Mutating an antibody Fv against a clostridial helix-turn-helix protein

The target is a helix-turn-helix domain-containing protein from Clostridia, or possibly one domain of it: MDYMTLKEASEKWGVSIRQINYYCAGGRIPGAVKVATIWLLPKDAEKPVDMRTKQGKEQKNAKDTLC

The starting Fv, numbered sequentially along each chain, is: VH: EVQLVQSGAEVKKPGSSVKVSCKASGYTINSYGSSWVRQAPGQGLEWMGVISPSAGFTNYAQKFQGRVTITADESTSTAYMELSSLRSEDTAVYYCARQRGTGGSSRLYWGQGTLVTVSS VL: NFMLTQPHSVSESPGKTVTISCTRSSGSIGLDDVQWYQQRPGSAPTTVIYEDSKRASGVPDRFSGSIDSSSNSASLTISGLKTEDEADYYCQSADQSRGIWVFGGGTKLTVL

In silico complex, binder last:
Amino acid sequence: MDYMTLKEASEKWGVSIRQINYYCAGGRIPGAVKVATIWLLPKDAEKPVDMRTKQGKEQKNAKDTLC
Amino acid sequence: EVQLVQSGAEVKKPGSSVKVSCKASGYTINSYGSSWVRQAPGQGLEWMGVISPSAGFTNYAQKFQGRVTITADESTSTAYMELSSLRSEDTAVYYCARQRGTGGSSRLYWGQGTLVTVSS
Amino acid sequence: NFMLTQPHSVSESPGKTVTISCTRSSGSIGLDDVQWYQQRPGSAPTTVIYEDSKRASGVPDRFSGSIDSSSNSASLTISGLKTEDEADYYCQSADQSRGIWVFGGGTKLTVL
Repeated sequence: MDYMTLKEASEKWGVSIRQINYYCAGGRIPGAVKVATIWLLPKDAEKPVDMRTKQGKEQKNAKDTLC
Repeated sequence: EVQLVQSGAEVKKPGSSVKVSCKASGYTINSYGSSWVRQAPGQGLEWMGVISPSAGFTNYAQKFQGRVTITADESTSTAYMELSSLRSEDTAVYYCARQRGTGGSSRLYWGQGTLVTVSS
Repeated sequence: NFMLTQPHSVSESPGKTVTISCTRSSGSIGLDDVQWYQQRPGSAPTTVIYEDSKRASGVPDRFSGSIDSSSNSASLTISGLKTEDEADYYCQSADQSRGIWVFGGGTKLTVL
């Protein structure tokens, strides 16, 4: 499986590195891993839904599971 | 129990290279991150770089870019750090710090350190 | 780019409590996990705290880690100080934008 850095994900998704770091820390990106404290994401990872939009809130509710 | 054993101390001349090994004992692990950190006498910890063979990821601190090469052999659970064009200020204890397991834990285990002395 | 700033030294008496700070110079301390390493004289570092507040196995519960967003810092707190706690302590976090580690400068703890 190919991986990308947070910088590469930022360029791909048009989302700030800070926001992607929040996604990773929050467990919002399936398949994201820490390698010696450094986040890497699967290159085929989907951009998490933005909870500040109506569409994002609806998708979050449908996919969310209790932790 | 993870135990990391590093290769023995080395004395090197300026301009030469050194390659330090770090072997995980107890079982074979793959896909894990390995960082290399050095400490000059009386100084703090200085990060050199990281490798993950399973992620195909290697990154180096800018200071060492072009002089350091970090590799791994998953079949022997051994990570390597090679530093070239040695200078006296490269005299330090070199540590590996390695991740255990396949998950995203930030828990790291440290090798015992390898003293590299660079002198003319 | 950010730095992690630690006091150069702290000291306290056996049985007392000490707190070692680790202040991040830019960006939020909460953006990435903070690790704490202990290095006794002549020895390799060992992990005592990882992911802000998790104790490594075998670390006594008198060691704790915390984050304070208002001061933009992490803290290592050691209660019930023992003479064997005398060591250098380093905080570490990742700069995820550059994919590198950042260490604090280290704090020498003296138990008198």

Nothing here has been measured, and all structures and effects on binding are a model's predictions.

The first mutant carries light-chain G30E, at a CDR-L1 glycine with no lasting contact with the target. The change is predicted to leave affinity about the same as in the starting design. The glutamate finds no stable partner either, which probably explains why the added charge matters little, and G30 stays.

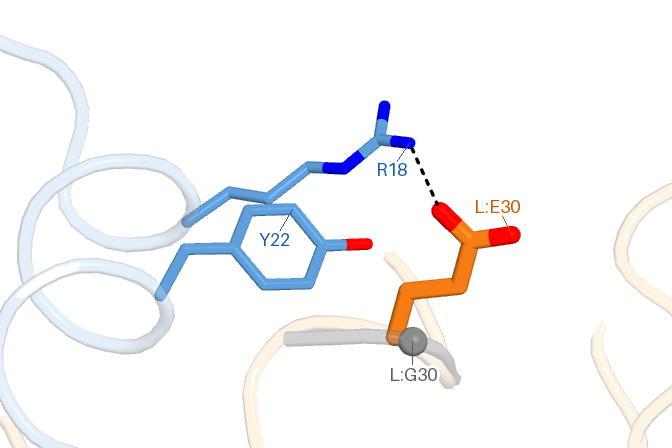
Light-chain G30E, with the old binder overlaid on the new pose, the old side chain in gray, the new one in orange and target R18 and Y22 in blue. In every panel, a dashed line is a polar contact in that particular model; only those that persist from model to model count as bonds in the text.

Heavy-chain Q99D replaces a CDR-H3 glutamine that hydrogen-bonds to the backbone of target K34 and A36. Our model suggests that it hinders recognition of the target, so it is dropped. Aspartate keeps the bond to A36 but loses the one to K34, perhaps because it is shorter and lacks glutamine's hydrogen-bond donor.

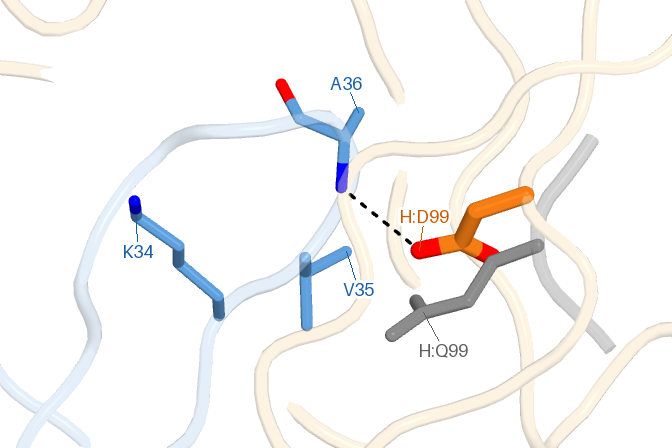
Heavy-chain Q99D with target K34, V35 and A36.

Light-chain D32A removes a CDR-L1 carboxylate that forms a salt bridge with target K34. It is likely a wash, and D32 stays. The alanine only grazes target N21, but light-chain E51 now pairs with K34. A neighboring acid can apparently compensate for the lost bridge.

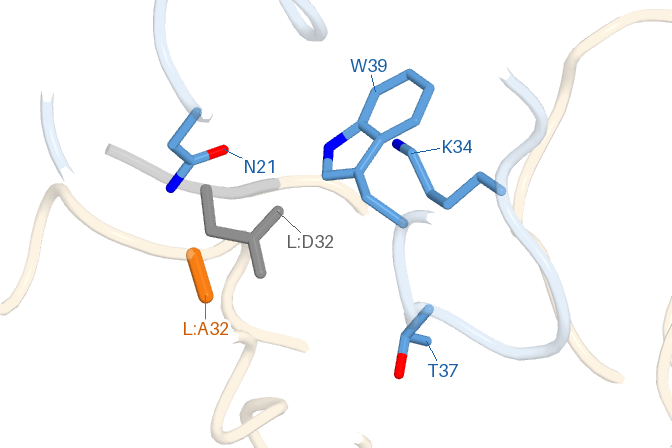
Light-chain D32A with target N21, K34, T37 and W39.

Heavy-chain A55S adds a hydroxyl to a CDR-H2 alanine that rests against target Y3. The change decreases predicted affinity and is not kept. Serine still lies against Y3, so the contacts alone do not explain the loss. One possibility is that a hydroxyl on so short a side chain is partly buried, shedding water without gaining a partner.

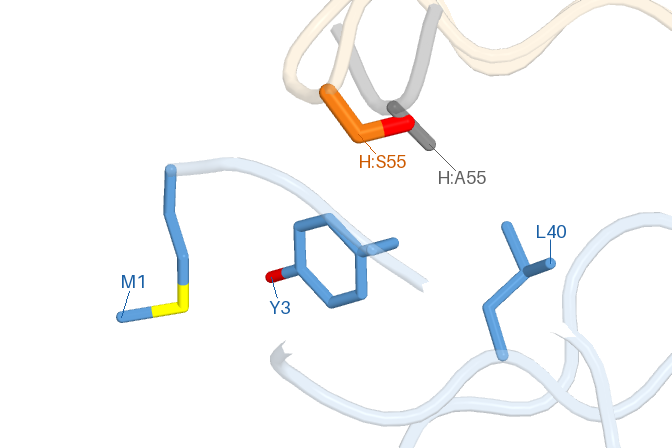
Heavy-chain A55S with target M1, Y3 and L40.

Heavy-chain A55V gives the same position beside target Y3 a larger, branched side chain. The model suggests that recognition is essentially unaffected, and A55 stays. Valine preserves the Y3 contact, so there seems to be room for extra hydrocarbon but little reward for it.

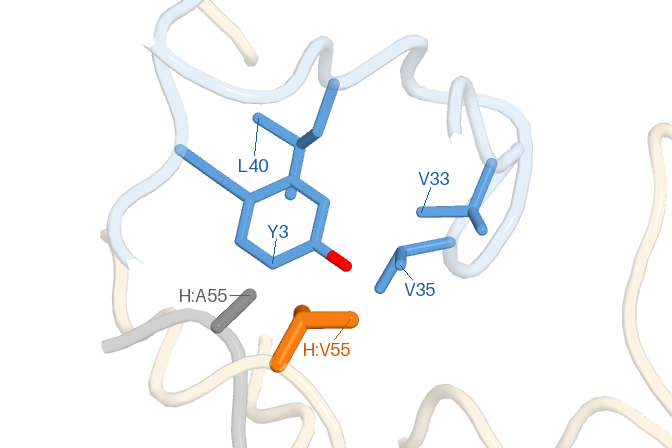
Heavy-chain A55V with target Y3, V33, V35 and L40.

Light-chain S97T alters a CDR-L3 serine that just brushes target K7 and I17. It probably makes little difference and is not adopted. Threonine settles against I17, presumably through its extra methyl group, but that contact may be too small to matter.

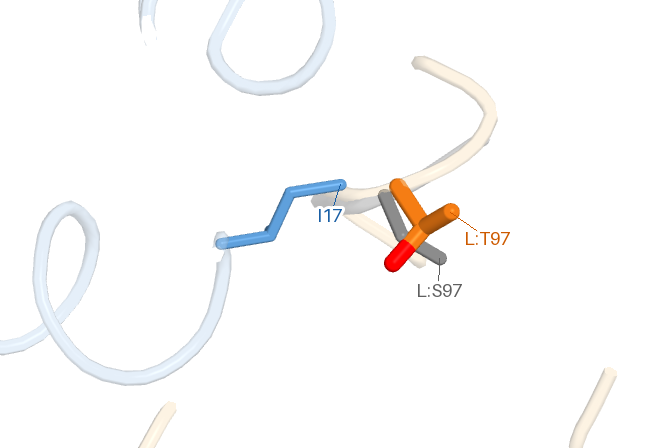
Light-chain S97T with target I17.

Light-chain L31V shortens a CDR-L1 leucine that leans on target R18 and whose backbone hydrogen-bonds to target N21. Computed affinity is about unchanged, so the starting design remains the best design so far. Valine loses R18 but keeps the backbone bond, and light-chain D32 gains a hydrogen bond to N21, which may offset the loss.

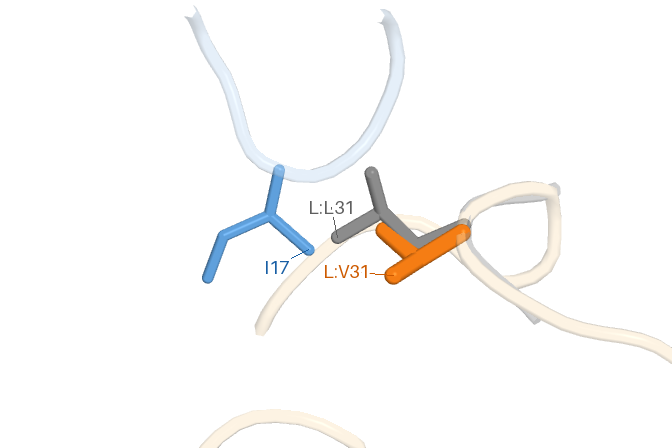
Light-chain L31V with target I17, the old binder overlaid on the new pose.

Light-chain G99N puts a side chain on a CDR-L3 glycine that scarcely reaches target I38. Our model suggests that it enhances recognition, and this mutant becomes the best design so far. Asparagine fits against target T5 and I38, although heavy-chain S106 loses its hydrogen bond to target K34. A modest polar side chain plausibly fills space that glycine leaves empty.

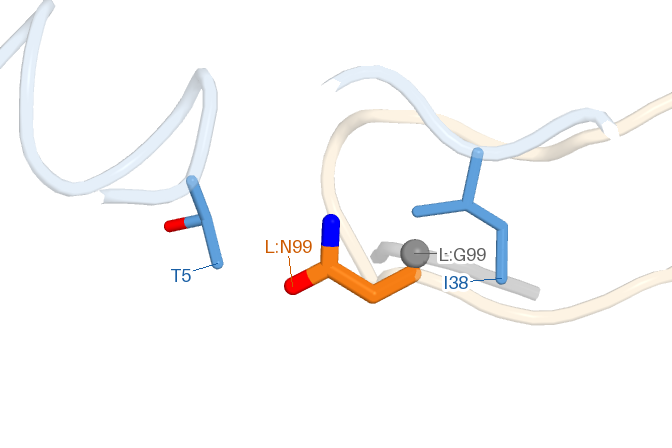
Light-chain G99N with target T5 and I38.

With light-chain G99N carried forward, heavy-chain L108I changes a CDR-H3 leucine that sits against target A36. It is likely a large setback and is discarded. The model cannot place this mutant on the target with confidence, so there are no new contacts to interpret. Isoleucine branches closer to the backbone than leucine and might disturb the loop, but that is conjecture.

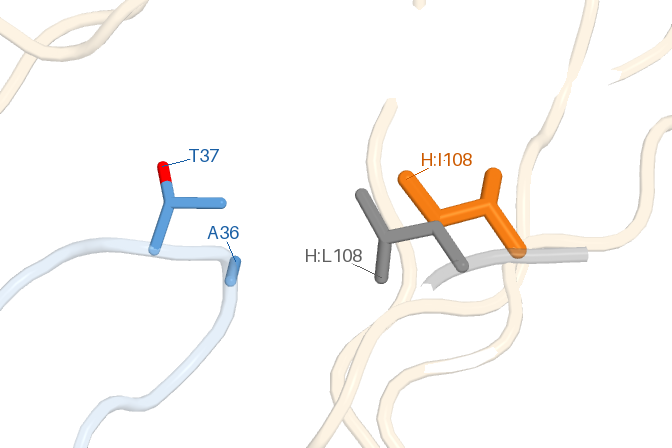
Heavy-chain L108I with target A36 and T37.

Light-chain I29D swaps in an acid for a CDR-L1 isoleucine that has no consistent contact with the target. The change increases predicted affinity and joins light-chain G99N in the best design so far. The backbone of D29 now hydrogen-bonds to target R18, and heavy-chain S106 regains target K34, while light-chain L31 lets go of target R18 and N21. Because the new bond comes from the backbone, the gain may reflect a repositioned loop, perhaps helped by negative charge near the arginine.

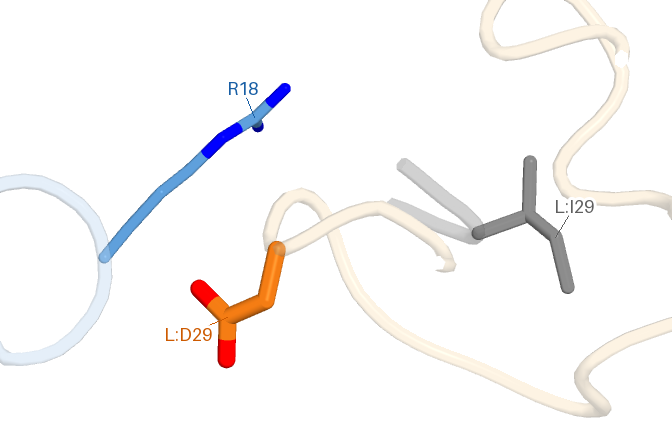
Light-chain I29D with target R18, the old binder overlaid on the new pose.

Heavy-chain Q99D is next tried on this double mutant, where the glutamine still bonds to the backbone of target K34 and A36. The model suggests that it severely hinders recognition, and Q99 stays. Aspartate merely touches A36, without the hydrogen bonds. Heavy-chain S106 loses K34, heavy-chain L108 loses A36 and light-chain D29 loses target R18. New packing of heavy-chain V50 on A36 and light-chain D33 on K34 evidently fails to compensate. The glutamine may help hold the surrounding interface in register.

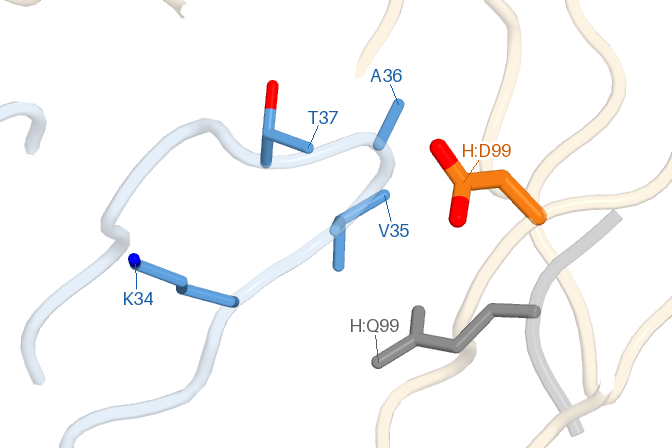
Heavy-chain Q99D with target K34, V35, A36 and T37.

Light-chain Q96H replaces a CDR-L3 glutamine that nestles among target L6, I38 and W39 and hydrogen-bonds to the backbone of target T37 and W39. It is likely a setback and is not kept. Histidine touches target L6 and N21 but makes none of those bonds, and light-chain A94 loses contact with T37. A rigid ring probably cannot place its polar atoms where the flexible amide does.

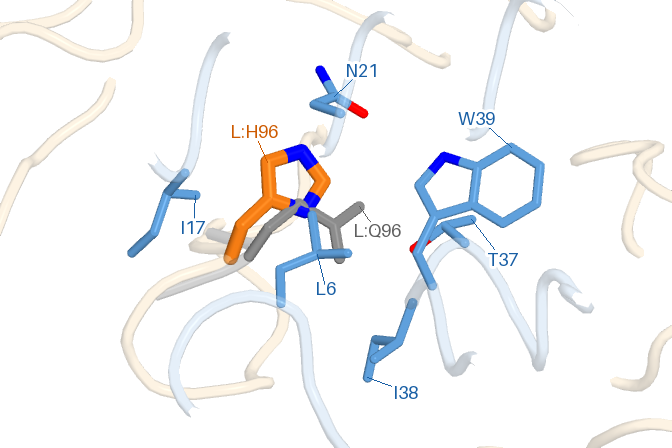
Light-chain Q96H with target L6, I17, N21, T37, I38 and W39.

Heavy-chain A55K puts a long, charged side chain in place of the alanine against target Y3. Predicted affinity hardly moves, and A55 stays. Lysine touches target V33 and L40 as well as Y3. Its hydrocarbon stem may supply the nonpolar contact while its charge reaches water, an escape that serine's hydroxyl would lack.

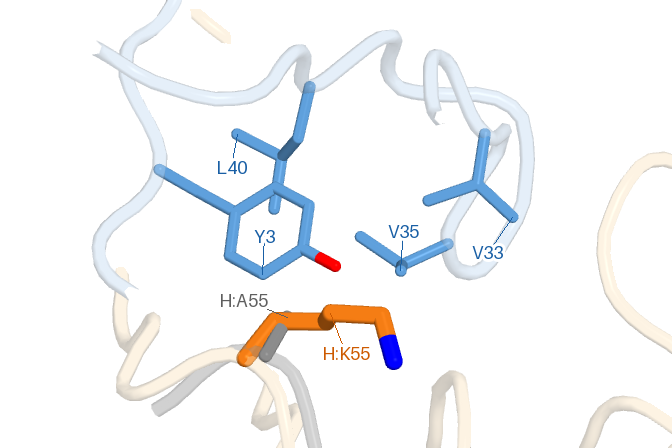
Heavy-chain A55K with target Y3, V33, V35 and L40.

Light-chain D33W exchanges a CDR-L1 aspartate, salt-bridged to target K34, for a large aromatic residue. Our model suggests that it greatly impairs recognition, so D33 stays. Tryptophan lies against target A25 and K34 but offers no countercharge. Unlike with light-chain D32A, no other acid steps in, and the added bulk may also contribute to the loss.

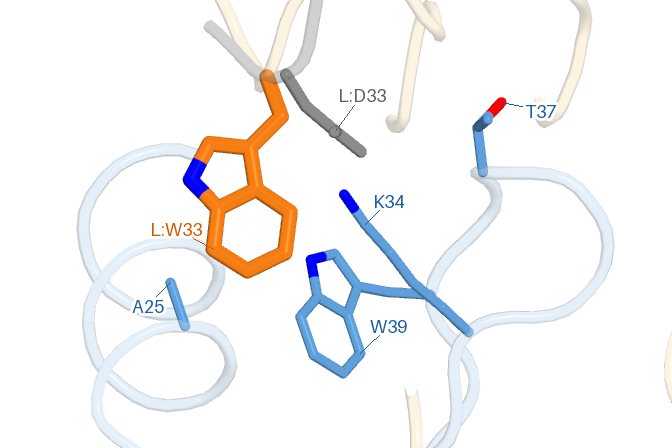
Light-chain D33W with target A25, K34, T37 and W39.

Light-chain N99F revisits the asparagine that rests on target T5 and I38. It is likely a step backward, and N99 stays. Phenylalanine spreads across target Y3, M4, T5, I38 and L40, and other contacts shift. The heavy-chain A55 backbone bonds to Y3, heavy-chain F57 loses I38, light-chain A94 moves from target T37 to I38, and light-chain D29 trades its bond to target R18 for contact with target I17. The ring seems to win its broader contact by displacing its neighbors.

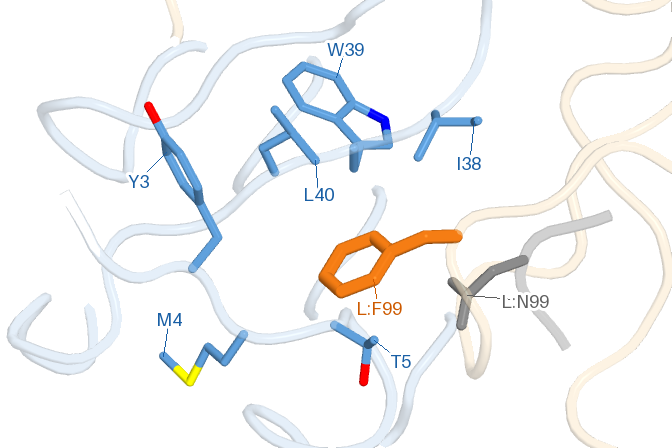
Light-chain N99F with target Y3, M4, T5, I38, W39 and L40.

The best design overall carries light-chain I29D/G99N, has a confidently modelled interface and is predicted to bind far better than the starting design: VH: EVQLVQSGAEVKKPGSSVKVSCKASGYTINSYGSSWVRQAPGQGLEWMGVISPSAGFTNYAQKFQGRVTITADESTSTAYMELSSLRSEDTAVYYCARQRGTGGSSRLYWGQGTLVTVSS VL: NFMLTQPHSVSESPGKTVTISCTRSSGSDGLDDVQWYQQRPGSAPTTVIYEDSKRASGVPDRFSGSIDSSSNSASLTISGLKTEDEADYYCQSADQSRNIWVFGGGTKLTVL

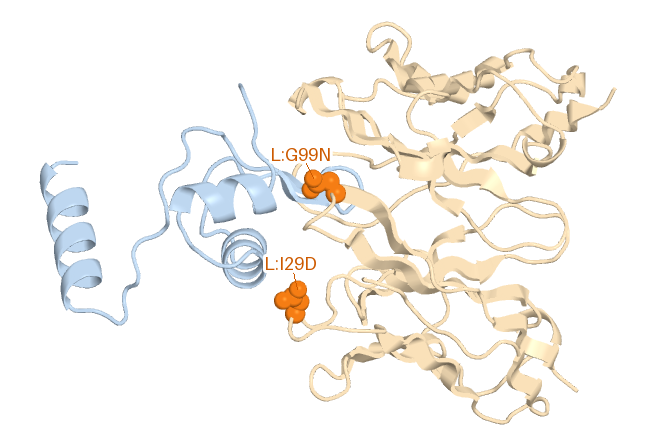
The whole final complex, with the target in pale blue, the binder in pale orange and the side chains of light-chain I29D/G99N as orange spheres.

The predictions favor a binder that grips the target's strands and connecting loop from K34 to L40. Glutamine is preferred at heavy-chain 99 and light-chain 96, where its amide bonds to the target backbone, and aspartate at light-chain 33, where it pairs with target K34. Heavy-chain 108 favors leucine against target A36. Light-chain Q92 and W101 hydrogen-bond to target T37, and heavy-chain F57 covers target I38 and L40, although no mutant tests these residues.

Around this core, the predictions favor asparagine at light-chain 99, beside target T5 and I38, and aspartate at light-chain 29, near target R18. Heavy-chain 55 accepts alanine, valine or lysine, each able to offer hydrocarbon to target Y3. Light-chain 30, 31, 32 and 97 tolerate the mutations tried in the starting design.

The changes to avoid, by these predictions, are aspartate at heavy-chain 99, histidine at light-chain 96, isoleucine at heavy-chain 108, serine at heavy-chain 55, and bulky aromatics at light-chain 33 or 99. Touching more of this target appears to matter less than preserving the backbone hydrogen bonds, the charge pairing and the fit around them.